Q: The target is the ribonuclease inhibitor from Dyadobacter chenwenxiniae: MKIQLTIQGSSIRGISSFYDEINRVFMADEEWQIADSLDALDDLLYGGFGAARGATELEINWADVEFSRTALGYEETKRYYLGKLKPGSPFNKAFFLEKLKALNNGNGKTYFDLVMEIFSSHANITILTNQR

The starting minibinder is: GLSAREKLDKLKEKLEKAKTLDEVKNVAYRLAQLFEQTGGEGLNDGPNSPRAAIAKLEKVSDLEEAKEIVRELIKLVSMFVEAYEKWLQ

The two are predicted to dock like this:
């Protein structure tokens, strides 16, 4: 079954609103929401739950994708890693410090890049970014 | 919204009430999400991780065996939830 969904890219102001939009699009019929994490997004796209369940092909129209790219750019990504590194954090400091260092050295990927890589790793998913 | 501790408590209850393998798998998916929310992001490659538990569930046909796998996962997630809730205080 082919399923078609639209991500409203102009609604994405940062990582939190990105996951708000993902949950709105994919989890509308579920009693729960995915976490704000790339691994959570990857698990969602596997198709065991949410709107991806039962899809043999998933076509995603990412409207206004350039707004999303900017909102999930370098500054938002840096702020995200710094947030995980605050004193007392339960998150893996070595993992997030390595990511922050790569970003500061100009070798890191933005959050948008990482999201697109996750979508690209699922062969049944096509992302359309050419129009609103 | 529900706290991480409240989410965990509801998932424990759902696990014990589950009557099908699909219901048990759904609890595991939700525990994986809670794990990542509470400090587990970047730690999904370990042999006792939520992804490893889900992989074991794909090979199991017995409901009680499936529940036991998820009970072990709950022990891990509980540790993360407790650390996370302390951090928020």
């Amino acid at each position: 079954m082919k399923i078609q969904l639209t991500i409203q890219g102009s609604s994405i102001r940062g990582i939190s609103s990105f996951y708000d939009e993902i949950n709105r699009v994919f989890m509308a019929d579920e009693e729960w929401q995915i976490a704000d994490s790339l691994d959570a997004l990857d698990d969602l796209l596997y198709g065991g739950f949410g709107a991806a369940r039962g899809a043999t092909e998933l076509e995603i129209n990412w409207a206004d994708v350039e707004f999303s790219r900017t909102a999930l750019g370098y500054e938002e990504t840096k702020r995200y890693y710094l947030g995980k590194l605050k004193p007392g954090s339960p998150f893996n400091k070595a993992f997030f410090l390595e990511k922050l260092k790569a970003l500061n050295n100009g070798n890191g990927k933005t959050y948008f890049d990482l999201v697109m890589e996750i979508f690209s790793s699922h062969a049944n998913i096509t992302i359309l970014t050419n129009q609103r | 919204g529900l706290s991480a501790r409240e989410k965990l408590d509801k998932l424990k209850e759902k696990l014990e009430k589950a009557k099908t393998l699909d219901e048990v798998k759904n609890v595991a998916y939700r525990l994986a999400q809670l794990f990542e929310q509470t400090g587990g992001e970047g730690l999904n490659d370990g042999p006792n991780s939520p992804r490893a538990a889900i992989a074991k569930l794909e090979k199991v046909s017995d409901l009680e065996e499936a529940k036991e796998i998820v009970r072990e996962l709950i022990k891990l997630v509980s540790m993360f939830v407790e650390a996370y809730e302390k951090w928020l205080q």

A: Every structure and every effect on binding described here is computed, not measured.

Q: Binder Q33, in helix 2, lies against target W32, I34 and A40 and hydrogen-bonds to the A35 backbone. What would you expect Q33→S to do to binding?

A: Probably strengthen it greatly, so this mutant becomes the incumbent, the best design so far. Serine keeps the backbone hydrogen bond, and binder W87 gains contact with target F91. The shorter side chain may let the helix settle closer.

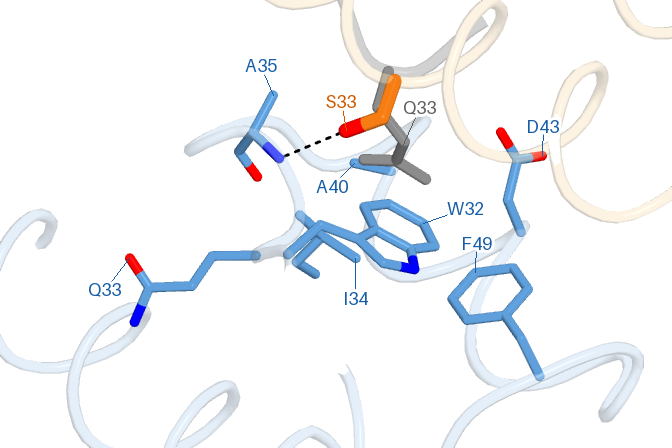
Binder Q33→S near target W32, I34, A35 and A40, with the old side chain gray, the new one orange and target residues blue. Throughout, dashed lines are the polar contacts of just the one model drawn; a bond that most other predictions lack is treated as absent in the text.

Q: Binder N26 grazes target E30 and W32, while S33 bonds to the A35 backbone. Does N26→S + S33→Q lose affinity?

A: Yes, a large loss is predicted, with no reliable pose. Restoring glutamine plausibly undoes the earlier gain, though N26→S may contribute.

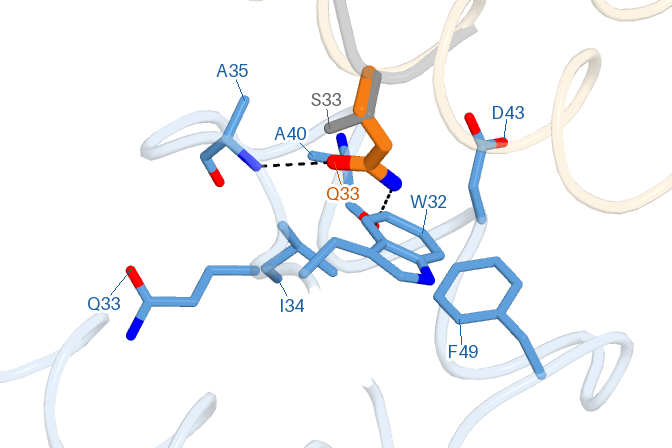
Binder S33→Q near target W32, I34, A35 and A40.

Q: In the binder's loop, G39 skims target P90, F91 and N92. E41 rests against target S37 and F96, hydrogen-bonding to Y80 and the L38 backbone. Is G39→Y + E41→Y predicted to bind better?

A: No, far worse, and its placement is uncertain. Two rings may crowd the loop, and glycine's flexibility and glutamate's charge vanish together.

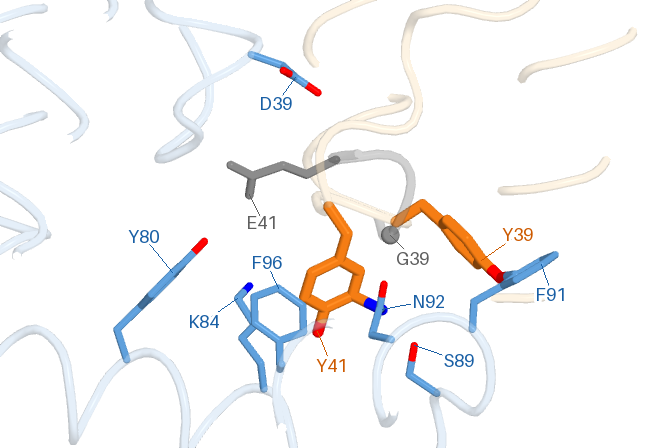
Binder G39→Y + E41→Y near target Y80, K84, F91 and F96.

Q: Binder R51, in helix 3, forms salt bridges with target D39, D42 and D43 and bonds to the D39 backbone. How should R51→Q affect binding?

A: It probably weakens it sharply, and no convincing complex emerges. Neutral glutamine presumably cannot replace a positive charge facing three aspartates.

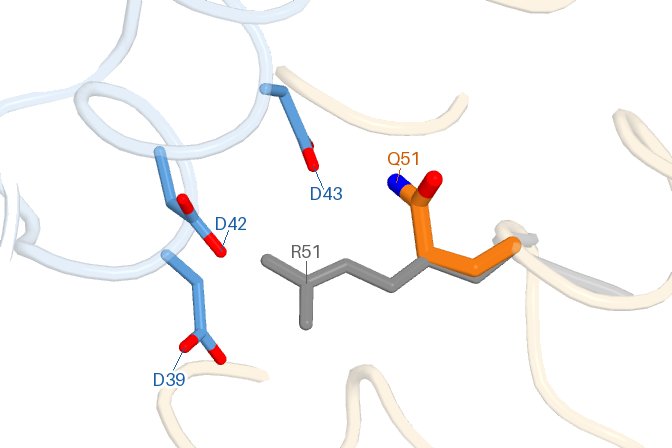
Binder R51→Q, overlaid on the earlier pose, beside target D39, D42 and D43.

Q: Binder N44 hydrogen-bonds to target D39, alongside R51's salt bridges. Does N44→T + R51→K cost affinity?

A: Yes, heavily in the prediction, which finds no dependable pose. Lysine keeps the charge but lacks arginine's broad fan of hydrogen-bond donors. That may matter, although N44→T could also be responsible.

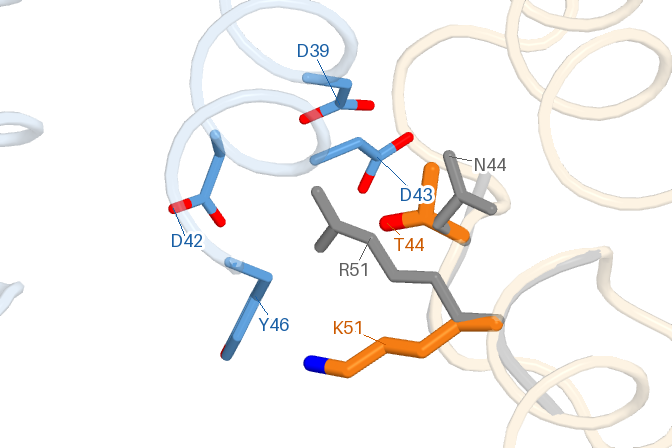
Binder N44→T + R51→K, overlaid on the earlier pose, near target D39, D42 and D43.

Q: Binder N26 lightly touches target E30 and W32, and E41 bonds to Y80 and the L38 backbone. Is N26→D + E41→K the better predicted binder?

A: No, much worse, with an unresolved position. Lysine cannot accept glutamate's hydrogen bonds, and aspartate might repel target E30. Either could hurt.

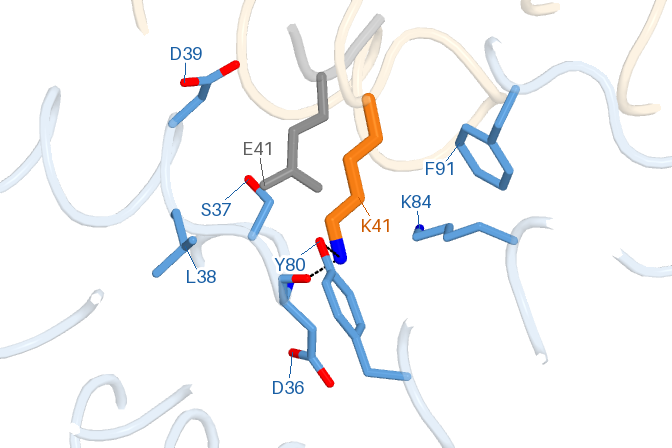
Binder E41→K near target S37, L38, Y80 and K84.

Q: What do you expect from R51→H, which replaces the arginine bridging the target's three aspartates?

A: Probably much weaker binding. Histidine makes just a hydrogen bond to target D43. Shorter and mostly neutral, it seems unable to span the acidic cluster.

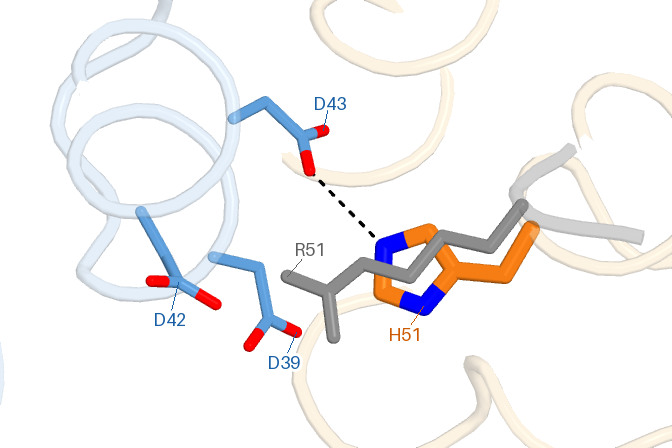
Binder R51→H beside target D39, D42 and D43.

Q: Binder T38, at the end of helix 2, only brushes target P90. Does T38→W lose affinity?

A: Yes, the modelled loss is large, with no trustworthy pose. So light a contact doesn't explain it, though the bulky ring might disturb the adjoining loop.

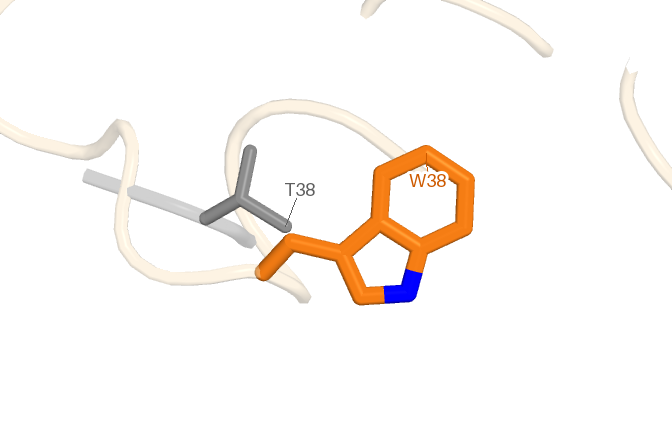
Binder T38→W, with no target residue near enough to be drawn.

Q: Binder Y29, in helix 2, sits against target W32, G48 and F49, and loop residue L43 against target N92. Is Y29→H + L43→N predicted to be better?

A: Yes, far better, and both mutations enter the incumbent. H29 still meets target W32 and F49 and adds a hydrogen bond to D43, while N43 bonds to target N92. Binder E41 gains a salt bridge with target K84, though E36 and R51 lose backbone bonds. Both new side chains appear to suit their polar neighbours, but this mutant cannot divide the credit.

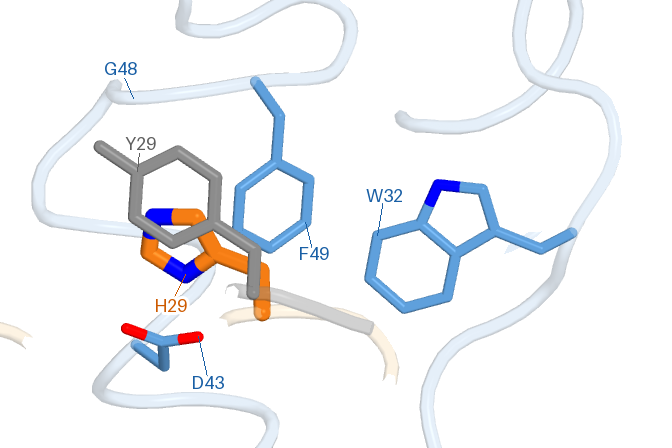
Binder Y29→H near target W32, D43, G48 and F49.

Q: Binder H29 now touches target W32, F49 and D43, while E41 engages S37, Y80, K84, F91 and F96. What should H29→W + E41→L do?

A: Probably weaken binding severely, and the docking becomes uncertain. Tryptophan may be too large, and leucine can form neither the hydrogen bond nor the salt bridge.

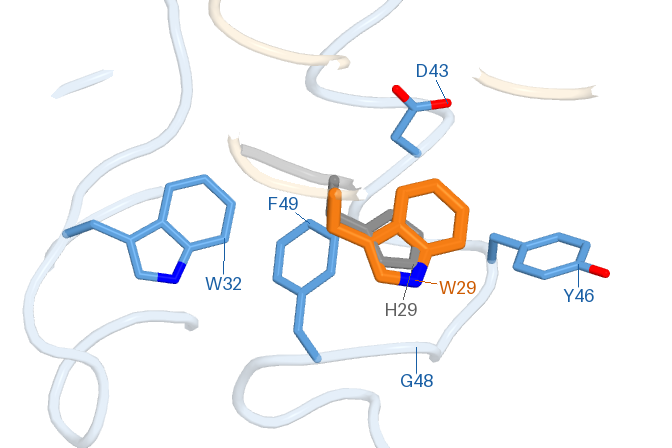
Binder H29→W near target W32, D43, G48 and F49.

Q: Does H29→Y alone, replacing the histidine bonded to target D43, lose affinity?

A: Yes, the predicted drop is large. Tyrosine contacts target W32, G48 and F49 without the D43 bond, and binder E41 loses its bridge to K84. Since binder N43 remains, this isolates histidine's advantage, perhaps that of a compact polar ring between aromatic and acidic neighbours.

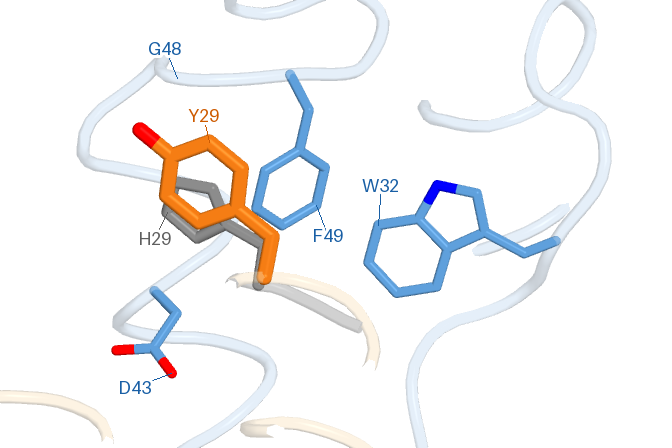
Binder H29→Y near target W32, D43, G48 and F49.

Q: Is H29→E, at that same spot by target W32, F49 and D43, predicted to bind better?

A: No, far worse, without a credible pose. Glutamate offers the aromatics no ring and probably repels target D43.

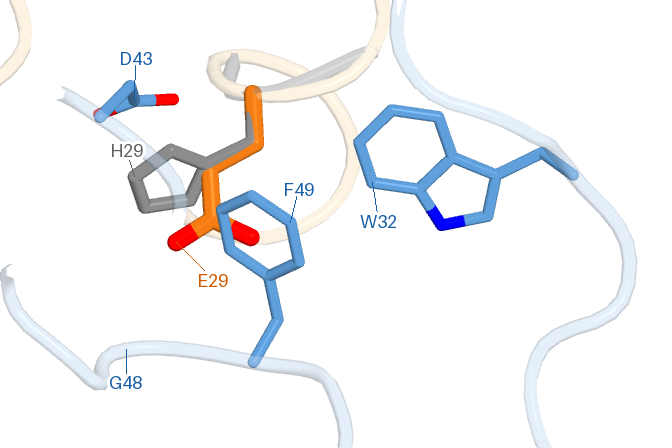
Binder H29→E, overlaid on the earlier pose, near target W32, D43 and F49.

Q: Binder R30 pairs with target E31 and leans on W32, while S33 touches I34 and bonds to the A35 backbone. What do you expect of R30→I + S33→K?

A: Probably far weaker binding, with no settled arrangement. Isoleucine cannot form the salt bridge, and lysine may be too long where serine outdid glutamine. Their effects aren't separable.

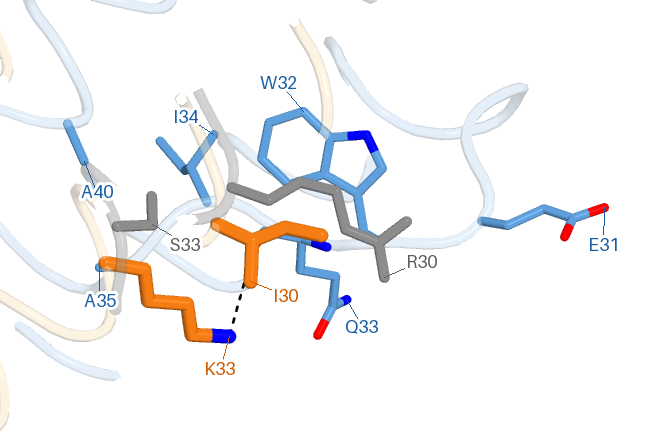
Binder R30→I + S33→K near target E31, W32, I34 and A35.

Q: Does R30→Y + E41→D lose affinity, given R30's bridge to target E31 and E41's bonds to Y80 and K84?

A: Yes, a great deal in the model, and the binder shifts. Y30 lies against target W32 and F49, which H29 no longer touches, and D41 has no steady partner. Binder K14 also loses target E31. Tyrosine may displace histidine, and aspartate may fall short.

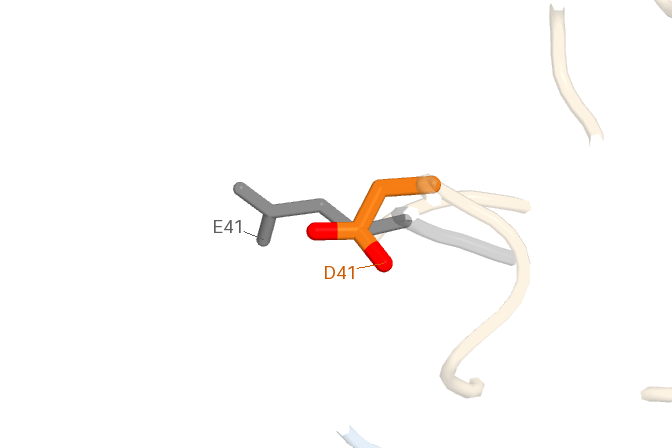
Binder E41→D, with the old binder overlaid on the new pose and no target residue near enough to be drawn.

Q: Binder S33 bonds to the target's A35 backbone, and E41 reaches Y80 and K84. Is S33→D + E41→D predicted to be better?

A: No, much worse, and it cannot be placed reliably. D33 brings negative charge toward an acidic surface, and D41 again has less reach, so either is a plausible cause.

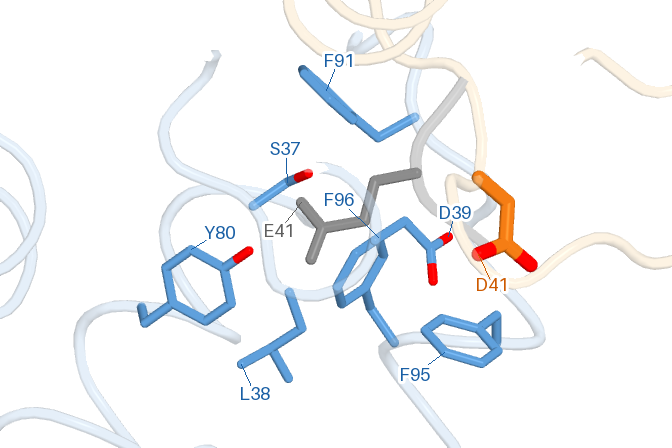
Binder E41→D, overlaid on the earlier pose, near target S37, Y80, F91 and F96.

Q: Binder I54, in helix 3, grazes target D43, and E41 holds Y80 and K84 beside F91 and F96. How should E41→A + I54→V affect binding?

A: It probably weakens it greatly. Alanine still touches both phenylalanines but loses the polar bonds, while valine grazes D43 as before. That points toward E41→A without proving it.

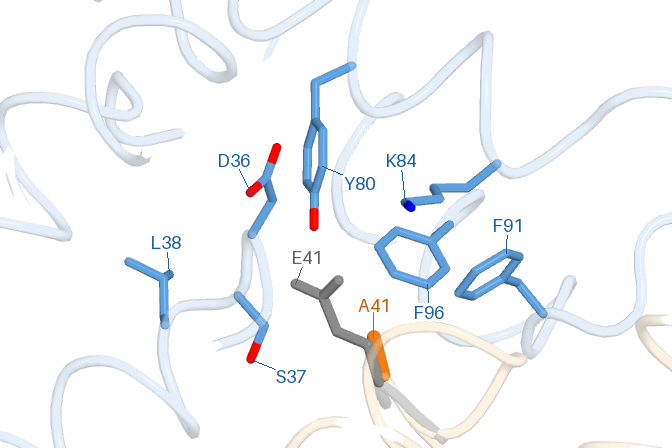
Binder E41→A near target Y80, K84, F91 and F96.

Q: Binder H29 meets target W32, F49 and D43, and G39 skims P90, F91 and N92. Does H29→R + G39→K lose affinity?

A: Yes, a steep loss is computed, with no clear pose. Arginine might complement target D43 yet fit poorly there, or the loop may need its glycine.

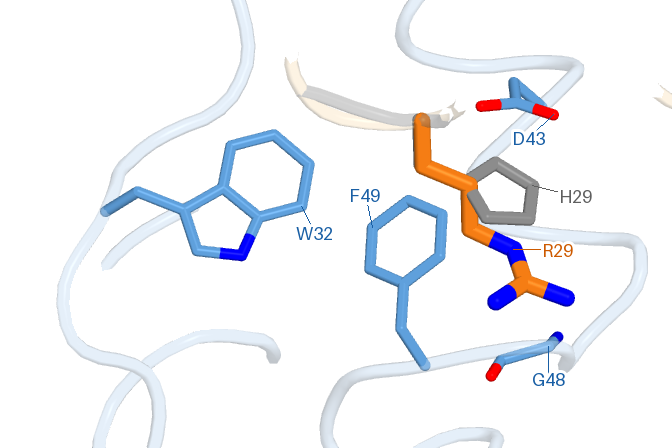
Binder H29→R, overlaid on the earlier pose, near target W32, D43 and F49.

Q: Binder R30 contacts target E31 and W32. E36, also in helix 2, hydrogen-bonds to target S37 but sits close to the like-charged D39. Is R30→Q + E36→Y the better predicted binder?

A: Yes, predicted better, and it becomes the incumbent. Q30 keeps the W32 contact without the salt bridge. Y36 lies across target S37, D39, A40 and D43 and hydrogen-bonds to D43, which binder H29 stops doing. Binder R51 regains its bridge to D43. Trading a repelled charge for a broad ring plausibly helps, though neither mutation is isolated.

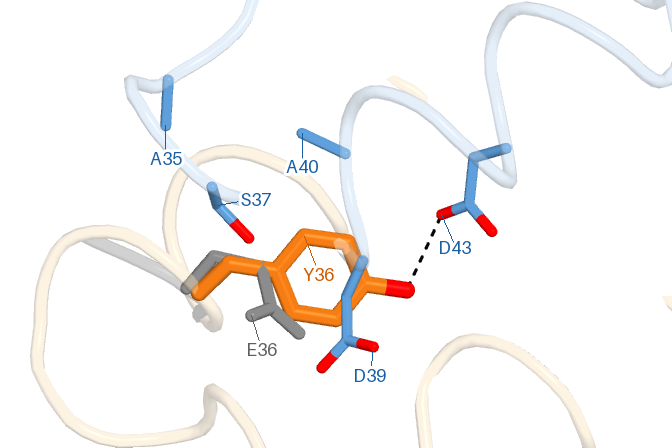
Binder E36→Y near target S37, D39, A40 and D43.

Q: Which design is best overall?

A: This incumbent, with Y29→H + R30→Q + Q33→S + E36→Y + L43→N. It is predicted to bind far better than the start, with a confidently modelled interface. Its sequence is: GLSAREKLDKLKEKLEKAKTLDEVKNVAHQLASLFYQTGGEGNNDGPNSPRAAIAKLEKVSDLEEAKEIVRELIKLVSMFVEAYEKWLQ

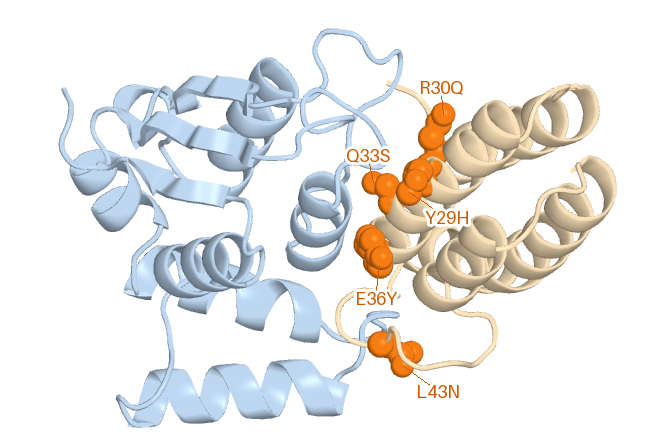
The final complex, with the target pale blue, the binder pale orange and side chains that differ from the start as orange spheres.

Q: What does this target want from a binder?

A: The predictions favor arginine at binder position 51 against the acidic D39, D42 and D43, with an uncharged tyrosine at 36 alongside. They favor histidine at 29 against target W32 and F49, and a small serine at 33 bonding to the A35 backbone. Glutamate at 41 appears to supply the reach and hydrogen-bond acceptors for target Y80 and the L38 backbone, although it only ever changes alongside other mutations.

Around this core, binder K14 pairs with target E31, Q30 rests on W32, and Y84 and W87 cover the target's loop around P90. The salt bridge from position 30 looks dispensable, at least with Y36 present.

The predictions disfavor glutamine or histidine at 51, tyrosine or glutamate at 29, glutamine at 33 and tryptophan at 38. With less certainty, they argue against replacing binder G39 or E41, or putting negative charge beside the target's aspartates.